# A nanobody against a PTS EIIB domain

The target is a PTS EIIB type-2 domain-containing protein from Bacillota, possibly just one domain of it: MKKKILVACGAGVCTSTVALQKLQAKMAEEGLADQVAYGQCSVADLPMNAENYDVVVTTSRVEGDYGTPVVFGLPFITSIGMDDCVDEILDILEL

The starting binder is a 113-residue nanobody: QVQLQESGGGLVQAGGSLRLSCAASGNIFSLNVMGWYRQAPGKEREFVAAIRSSGRTFYADSVKGRFTISRDNAKNTVYLQMNSLKPEDTAVYYCASGKESYWGQGTQVTVSS

Here is the predicted structure of the unmutated complex.
Amino acid sequence: MKKKILVACGAGVCTSTVALQKLQAKMAEEGLADQVAYGQCSVADLPMNAENYDVVVTTSRVEGDYGTPVVFGLPFITSIGMDDCVDEILDILEL
Amino acid sequence: QVQLQESGGGLVQAGGSLRLSCAASGNIFSLNVMGWYRQAPGKEREFVAAIRSSGRTFYADSVKGRFTISRDNAKNTVYLQMNSLKPEDTAVYYCASGKESYWGQGTQVTVSS
């Protein structure tokens, strides 16, 4: 069963799309492309969408318990610390 | 399948109050969050409020302090108490569940100036 990753941002779709593209590339490098599925939303939609996913990756800071682990994914925008961020995501997904 | 049934919409003067209800039925075992969105004519649907089965609540900034979401878990019903209503609150209000994105048919709220 595929693990589901939700990528969210607070300022429109463009930053979450960049983060999503970089995350997809990293998962392919790890040989995991077929084991994960993706969604996107704004952080405003997290209360209702987060539970449908195994991990949430945000490009902006969020506060609140959405019932799903949240990883701060700024490294996917800055390209600094992406491997550590991917490791955190993989640990949460148990992959 | 989950069915969501909204009620409580109507016409109200600015400054007034309305209480919306949303009853969930069907295969409801996995409904951990329920909430409300609204859509005004020509606008995108926007998040209003949500409540988890634990009682944790979330509100859009535009409604904080005026709207209160609550939940009756025994009835699988969520309520939205809307106080201090403004003309900009005029919209169709949709009940939603987070799991599998179930939606109600909507109930019209109209706030006259």

Numbering runs sequentially along each chain and follows no antibody scheme. All structures and binding changes here come from a predictive model, not from laboratory measurement.

## The site

The target presents a helical patch (A44, D45, P47, M48, N49, E51 and N52) beside a loop (G64, D65 and Y66). Binder residues V33, Y37, F47 and A50 pack around target M48, while binder F47 and F58 meet target P47. Binder F58 also rests against target Y66.

Polar contacts surround this hydrophobic centre. Binder Y37 hydrogen-bonds to target D45, and binder R52 to the backbone of target Y66. In CDR3, the backbones of G98 and K99 bond to target N52 and E51, respectively.

Each round mutates the baseline, the best design so far, and is compared with it.

## The aromatic contact and CDR1

Round 1 tests F58->H, and predicted affinity decreases. The binder's phenylalanine packs against target P47 and Y66, whereas the histidine variant cannot be placed reliably. A smaller, more polar ring may pack less well in this setting, though that is only an inference.

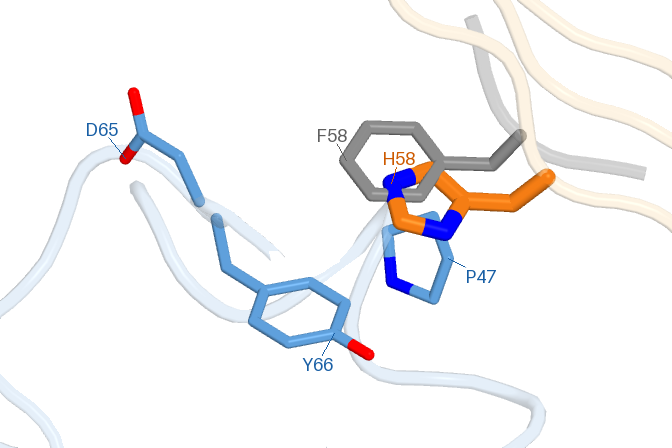
F58->H near target P47, D65 and Y66, with the old side chain gray, the new one orange and target residues blue. The close-ups each come from a single predicted structure, whose polar contacts are dashed; the discussion ignores those that don't recur across predictions.

Round 2 makes N32->F, giving a much poorer predicted binder. The CDR1 asparagine only grazes target E51, and the variant has no dependable pose. A rigid hydrophobic ring is plausibly a poor neighbour for a carboxylate.

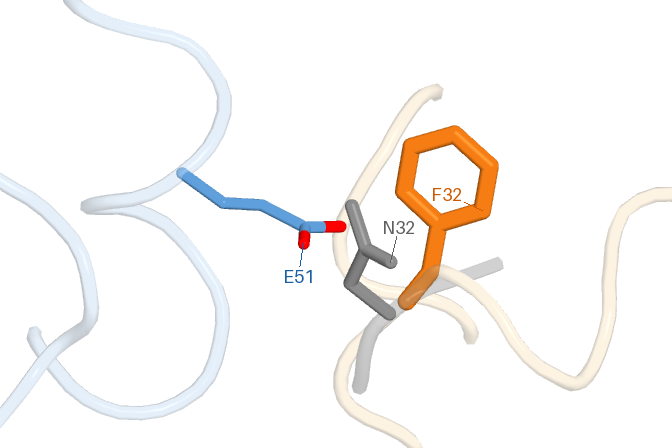
N32->F beside target E51, overlaid on the baseline pose.

With S30->R/G35->S/F58->L/S97->G in round 3, computed binding drops sharply. Binder S30 has no steady contact, G35 and S97 brush target M48, and F58 supplies the ring against target P47 and Y66. The model finds no convincing complex. Losing that ring could matter, but the four mutations cannot be separated.

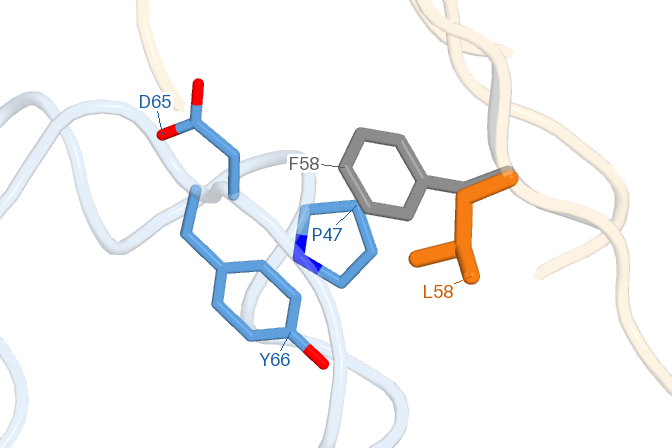
F58->L near target P47, D65 and Y66, superimposed on the baseline pose.

Round 4, N32->M/S97->M, is inferior by the score. Two small polar residues, lightly touching target E51 and M48 respectively, become longer and hydrophobic, and the binder's placement turns uncertain. Either could crowd the interface.

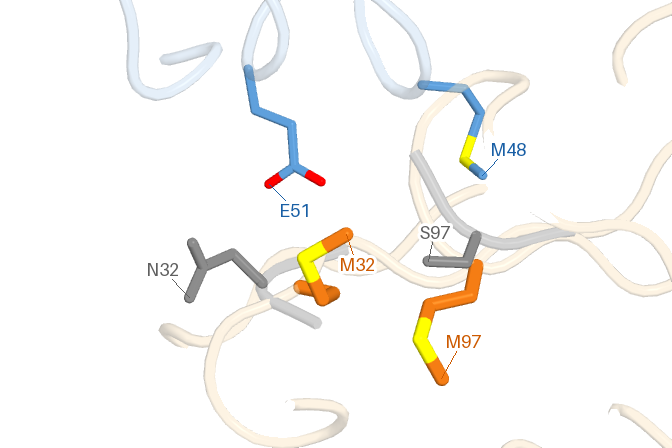
N32->M/S97->M with target M48 and E51, laid over the baseline pose.

## CDR3 and the polar rim

In round 5, S101->R leaves predicted affinity about the same. The serine has no steady partner. The arginine packs against target M48 and hydrogen-bonds to its backbone and to target N49. The cost of ordering and desolvating a long, charged side chain may cancel these gains. The baseline stays.

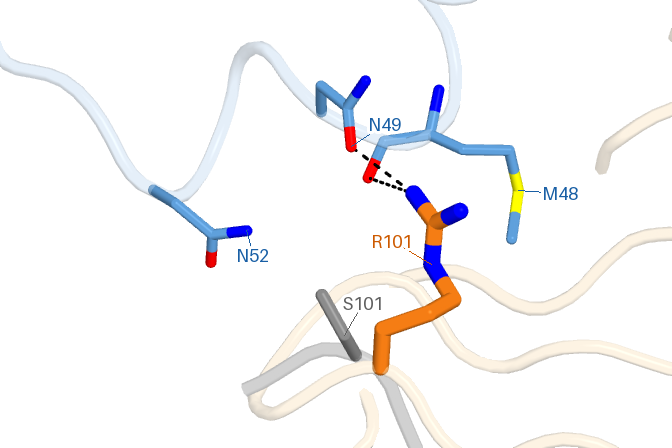
S101->R with target M48, N49 and N52.

Round 6 combines N32->R/R52->M/R56->Q/K99->H, and computed binding is essentially unchanged. Binder R32 packs against target E51. Binder M52 trades the hydrogen bond to target Y66 for packing against it, and Q56 only skims target D65. Binder H99 keeps the backbone bond to target E51, which needs no particular side-chain group. Gains and losses may offset each other, and none of these mutations is kept.

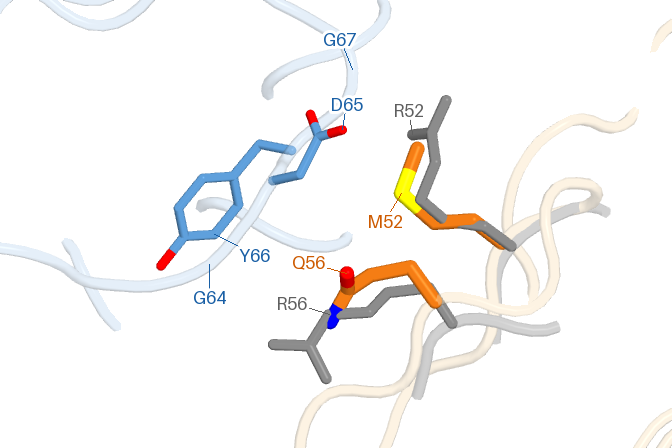
R52->M/R56->Q near target G64, D65, Y66 and G67.

After K99->S in round 7, the design is less likely to bind, by the model. The lysine bonds to target E51 through its backbone, which serine also has, yet no trustworthy pose emerges. Since the histidine variant keeps the bond, a larger side chain may help hold this part of CDR3 in place.

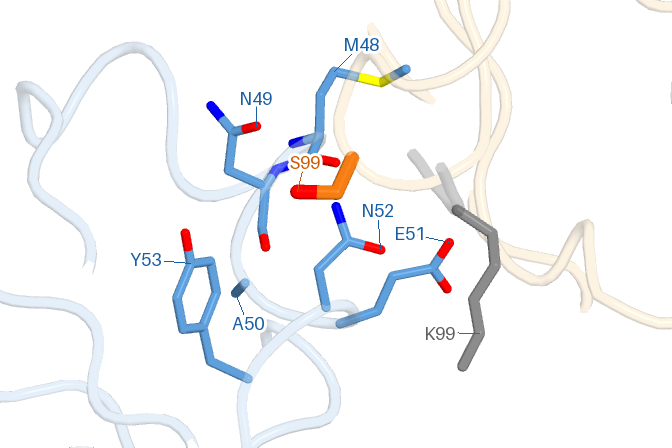
K99->S near target M48, E51 and N52, overlaid on the baseline pose.

Round 8 introduces N32->P, and predicted affinity decreases steeply. The asparagine's light contact with target E51 gives way to an unresolved binding pose. Proline removes a backbone NH and restricts the chain, so it may distort CDR1.

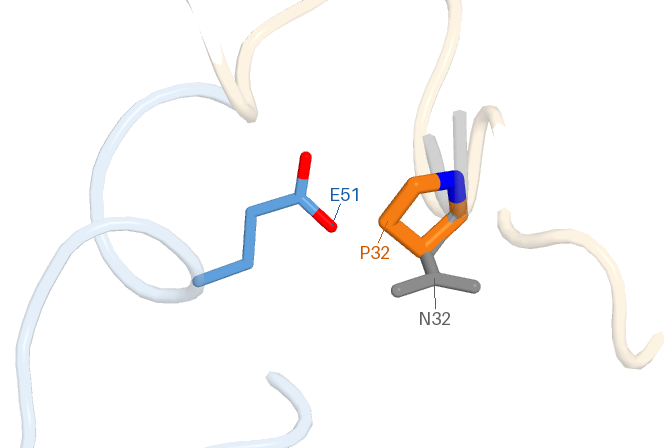
N32->P beside target E51, superimposed on the baseline pose.

## CDR2 and the target loop

Round 9 tries R56->V, and computed binding goes up. The arginine grazes target G64 and D65, the valine only D65, and binder R52 now packs against target Y66. Valine adds little contact itself, so the benefit may be indirect, with a compact, β-branched residue steadying CDR2. V56 enters the baseline.

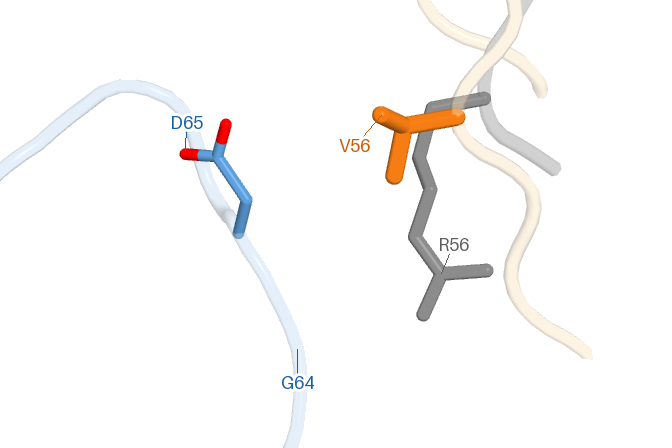
R56->V near target G64 and D65.

R52->Q, in round 10, yields a poorer predicted binder. The arginine's packing against target Y66 is replaced by a hydrogen bond to that residue's backbone. Binder A50 also gains packing with target P47 and M48, and binder S53 bonds to target E51. These added contacts do not explain the decline.

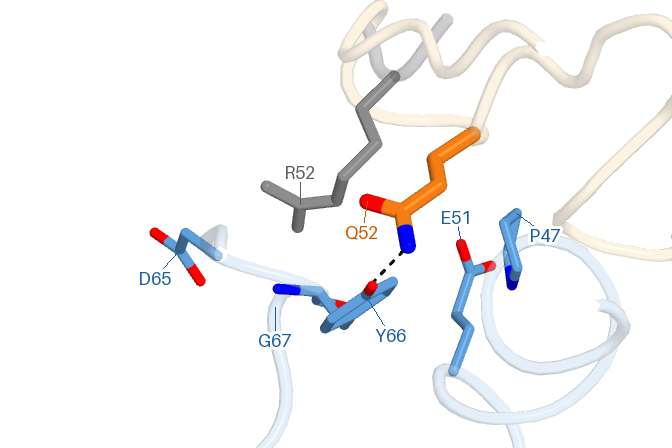
R52->Q with target P47, E51, D65, Y66 and G67.

Round 11 makes A50->I, which is far inferior by the score. The binder's alanine lies just within reach of target P47 and M48, and the isoleucine variant cannot be docked with confidence. Hydrophobic chemistry suits these partners, but there is probably too little room for a branched side chain.

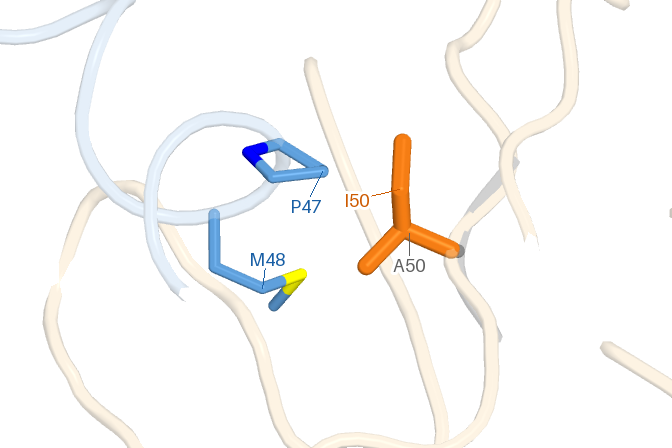
A50->I beside target P47 and M48, laid over the baseline pose.

In round 12, V33->P/F58->H lowers predicted affinity. Binder P33 still packs against target M48. Binder H58 preserves the packing with target P47 and Y66 and adds a hydrogen bond to the backbone of target D65. Elsewhere, binder A50 packs on target M48, binder R52 forms a salt bridge with target E51, and binder G98 bonds to target N52. The contacts leave the loss unexplained, and either mutation could be responsible.

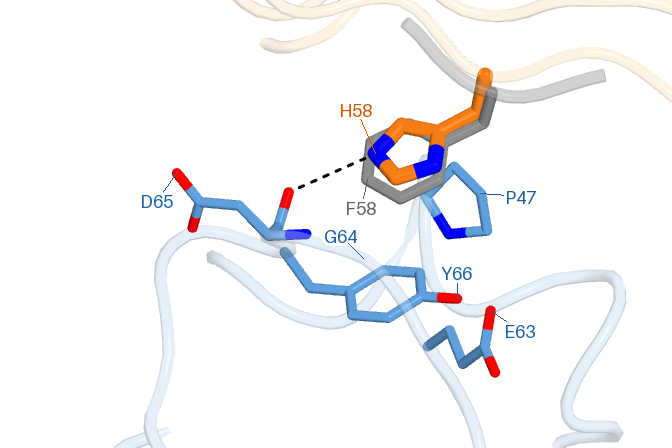
F58->H with target P47, E63, G64, D65 and Y66.

## The loops on either side of target M48

For V56->S/G98->N in round 13, computed binding goes down. Binder S56 brushes target D65 as valine does. Binder N98 keeps glycine's faint contacts with target M48 and E51 and adds one with target N52, while binder R52 gains a salt bridge to target E51. With so little lost at the interface, altered loop conformations are a possible cause.

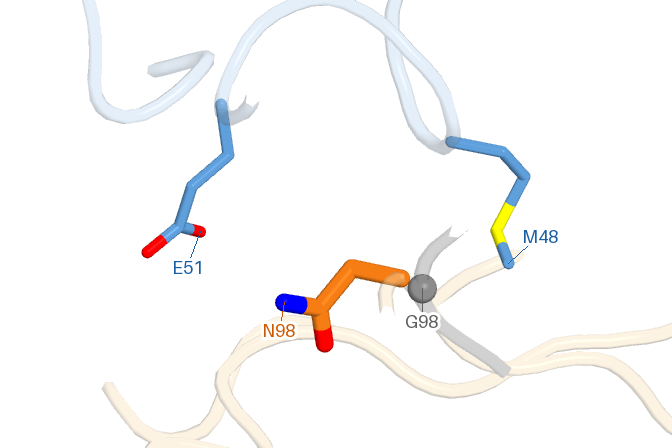
G98->N near target M48 and E51.

Round 14 tests F58->H/S101->N, and the design is more likely to bind, by the model. Binder H58 retains the ring packing against target P47 and Y66, and its polar ring bonds to the backbone of target D65, which phenylalanine's cannot do. Position 101 has no steady contact before or after. In addition, binder N32 bonds to target E51, V33 packs against that glutamate, and binder A50 packs against target M48.

Both mutations join the baseline. Histidine also appears in the poorer designs of rounds 1 and 12, so its value seems to depend on context, and the credit belongs to the pair.

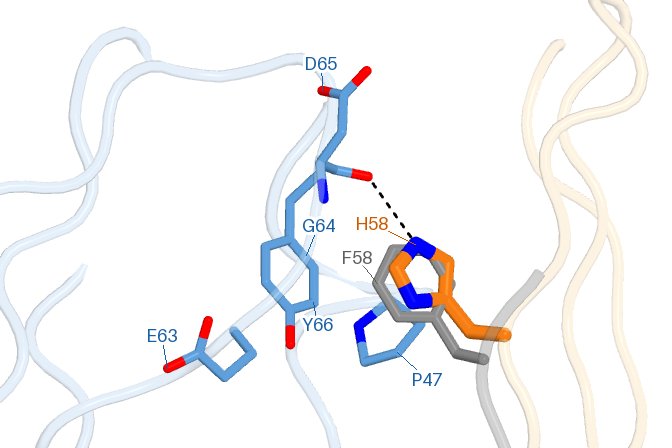
F58->H among target P47, E63, G64, D65 and Y66.

With S53->R in round 15, predicted affinity holds roughly level. Neither side chain makes steady contact with the target, so the added charge presumably stays in solvent. The baseline is unchanged.

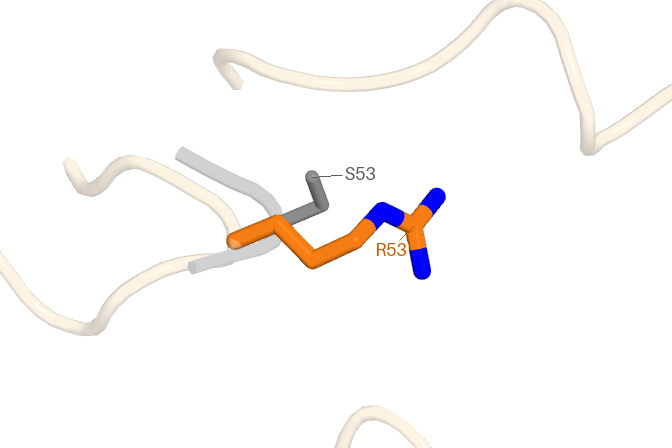
S53->R, with no target residue near enough to draw.

Round 16 brings L31->I/M34->L/R52->N/S53->R, and the result is a better predicted binder. Binder positions 31 and 53 remain without steady contacts, and position 34 still just grazes target M48. Binder R52 packs against target D65 and Y66, bonds to their backbones and forms a salt bridge with D65, and its replacement keeps none of this. Binder A50 also loses its packing against target M48.

The contacts do not account for the gain. Better internal packing or loop shape is conceivable, but no single mutation can be credited. All four are carried forward.

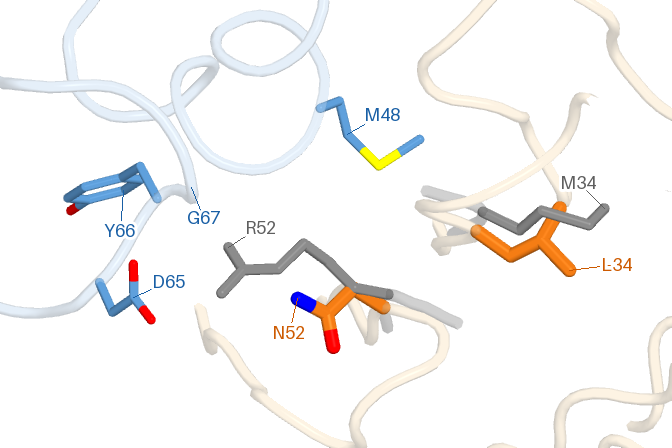
R52->N/M34->L with target M48, D65, Y66 and G67.

In round 17, G98->V makes the design far less likely to bind, by the model. The glycine's backbone bonds to target N52, while the valine variant has no reliable pose. Taken with the asparagine variant of round 13, this suggests that CDR3 needs glycine's small size or backbone freedom here.

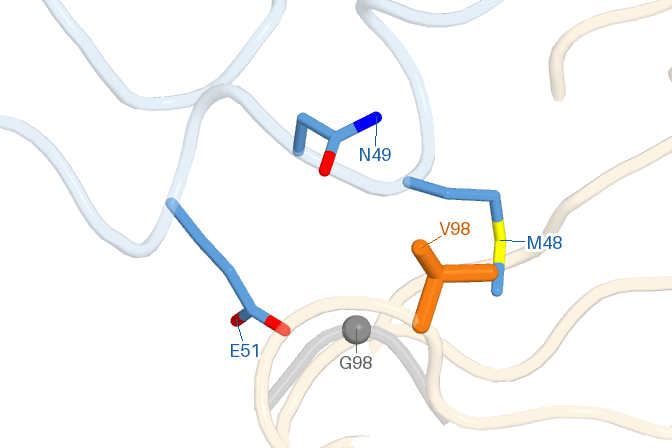
G98->V near target M48, N49 and E51, overlaid on the baseline pose.

## What this target wants

The best design is that of round 16, carrying L31->I/M34->L/R52->N/S53->R/R56->V/F58->H/S101->N. It is a far better predicted binder than the start, and its interface is modelled with confidence.

Its sequence is: QVQLQESGGGLVQAGGSLRLSCAASGNIFSINVLGWYRQAPGKEREFVAAINRSGVTHYADSVKGRFTISRDNAKNTVYLQMNSLKPEDTAVYYCASGKENYWGQGTQVTVSS

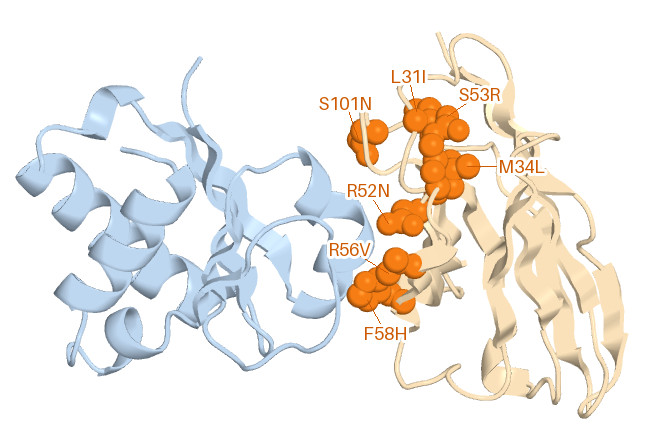
The whole final complex, with the target pale blue, the binder pale orange and side chains that differ from the start as orange spheres.

The predictions favor a closely fitted hydrophobic centre. Binder V33, Y37 and F47 surround target M48, with F47 also meeting target P47 and Y37 bonding to target D45. The two framework aromatics are never mutated, so their importance is inferred from contacts. Binder position 58 favors a ring against target P47 and Y66. Histidine there can also bond to the backbone of target D65, but it features in an improvement only alongside V56 and N101.

At the rim, the predictions favor polar and backbone contacts. Target E51 bonds to binder N32 and to the backbones of V33 and K99, and target N52 to the backbone of binder G98. This argues for a polar residue at binder position 32, glycine at 98 and a sizeable side chain at 99. Compact valine is preferred to arginine at 56, while the best design needs no steady contact from binder positions 52, 53 or 101.

The predictions disfavor bulk at binder positions 50 and 98, phenylalanine or proline at 32, glutamine in place of arginine at 52, and serine at 99. Extra hydrogen bonds and salt bridges do not by themselves raise computed binding, so each is best judged by how the whole design fares.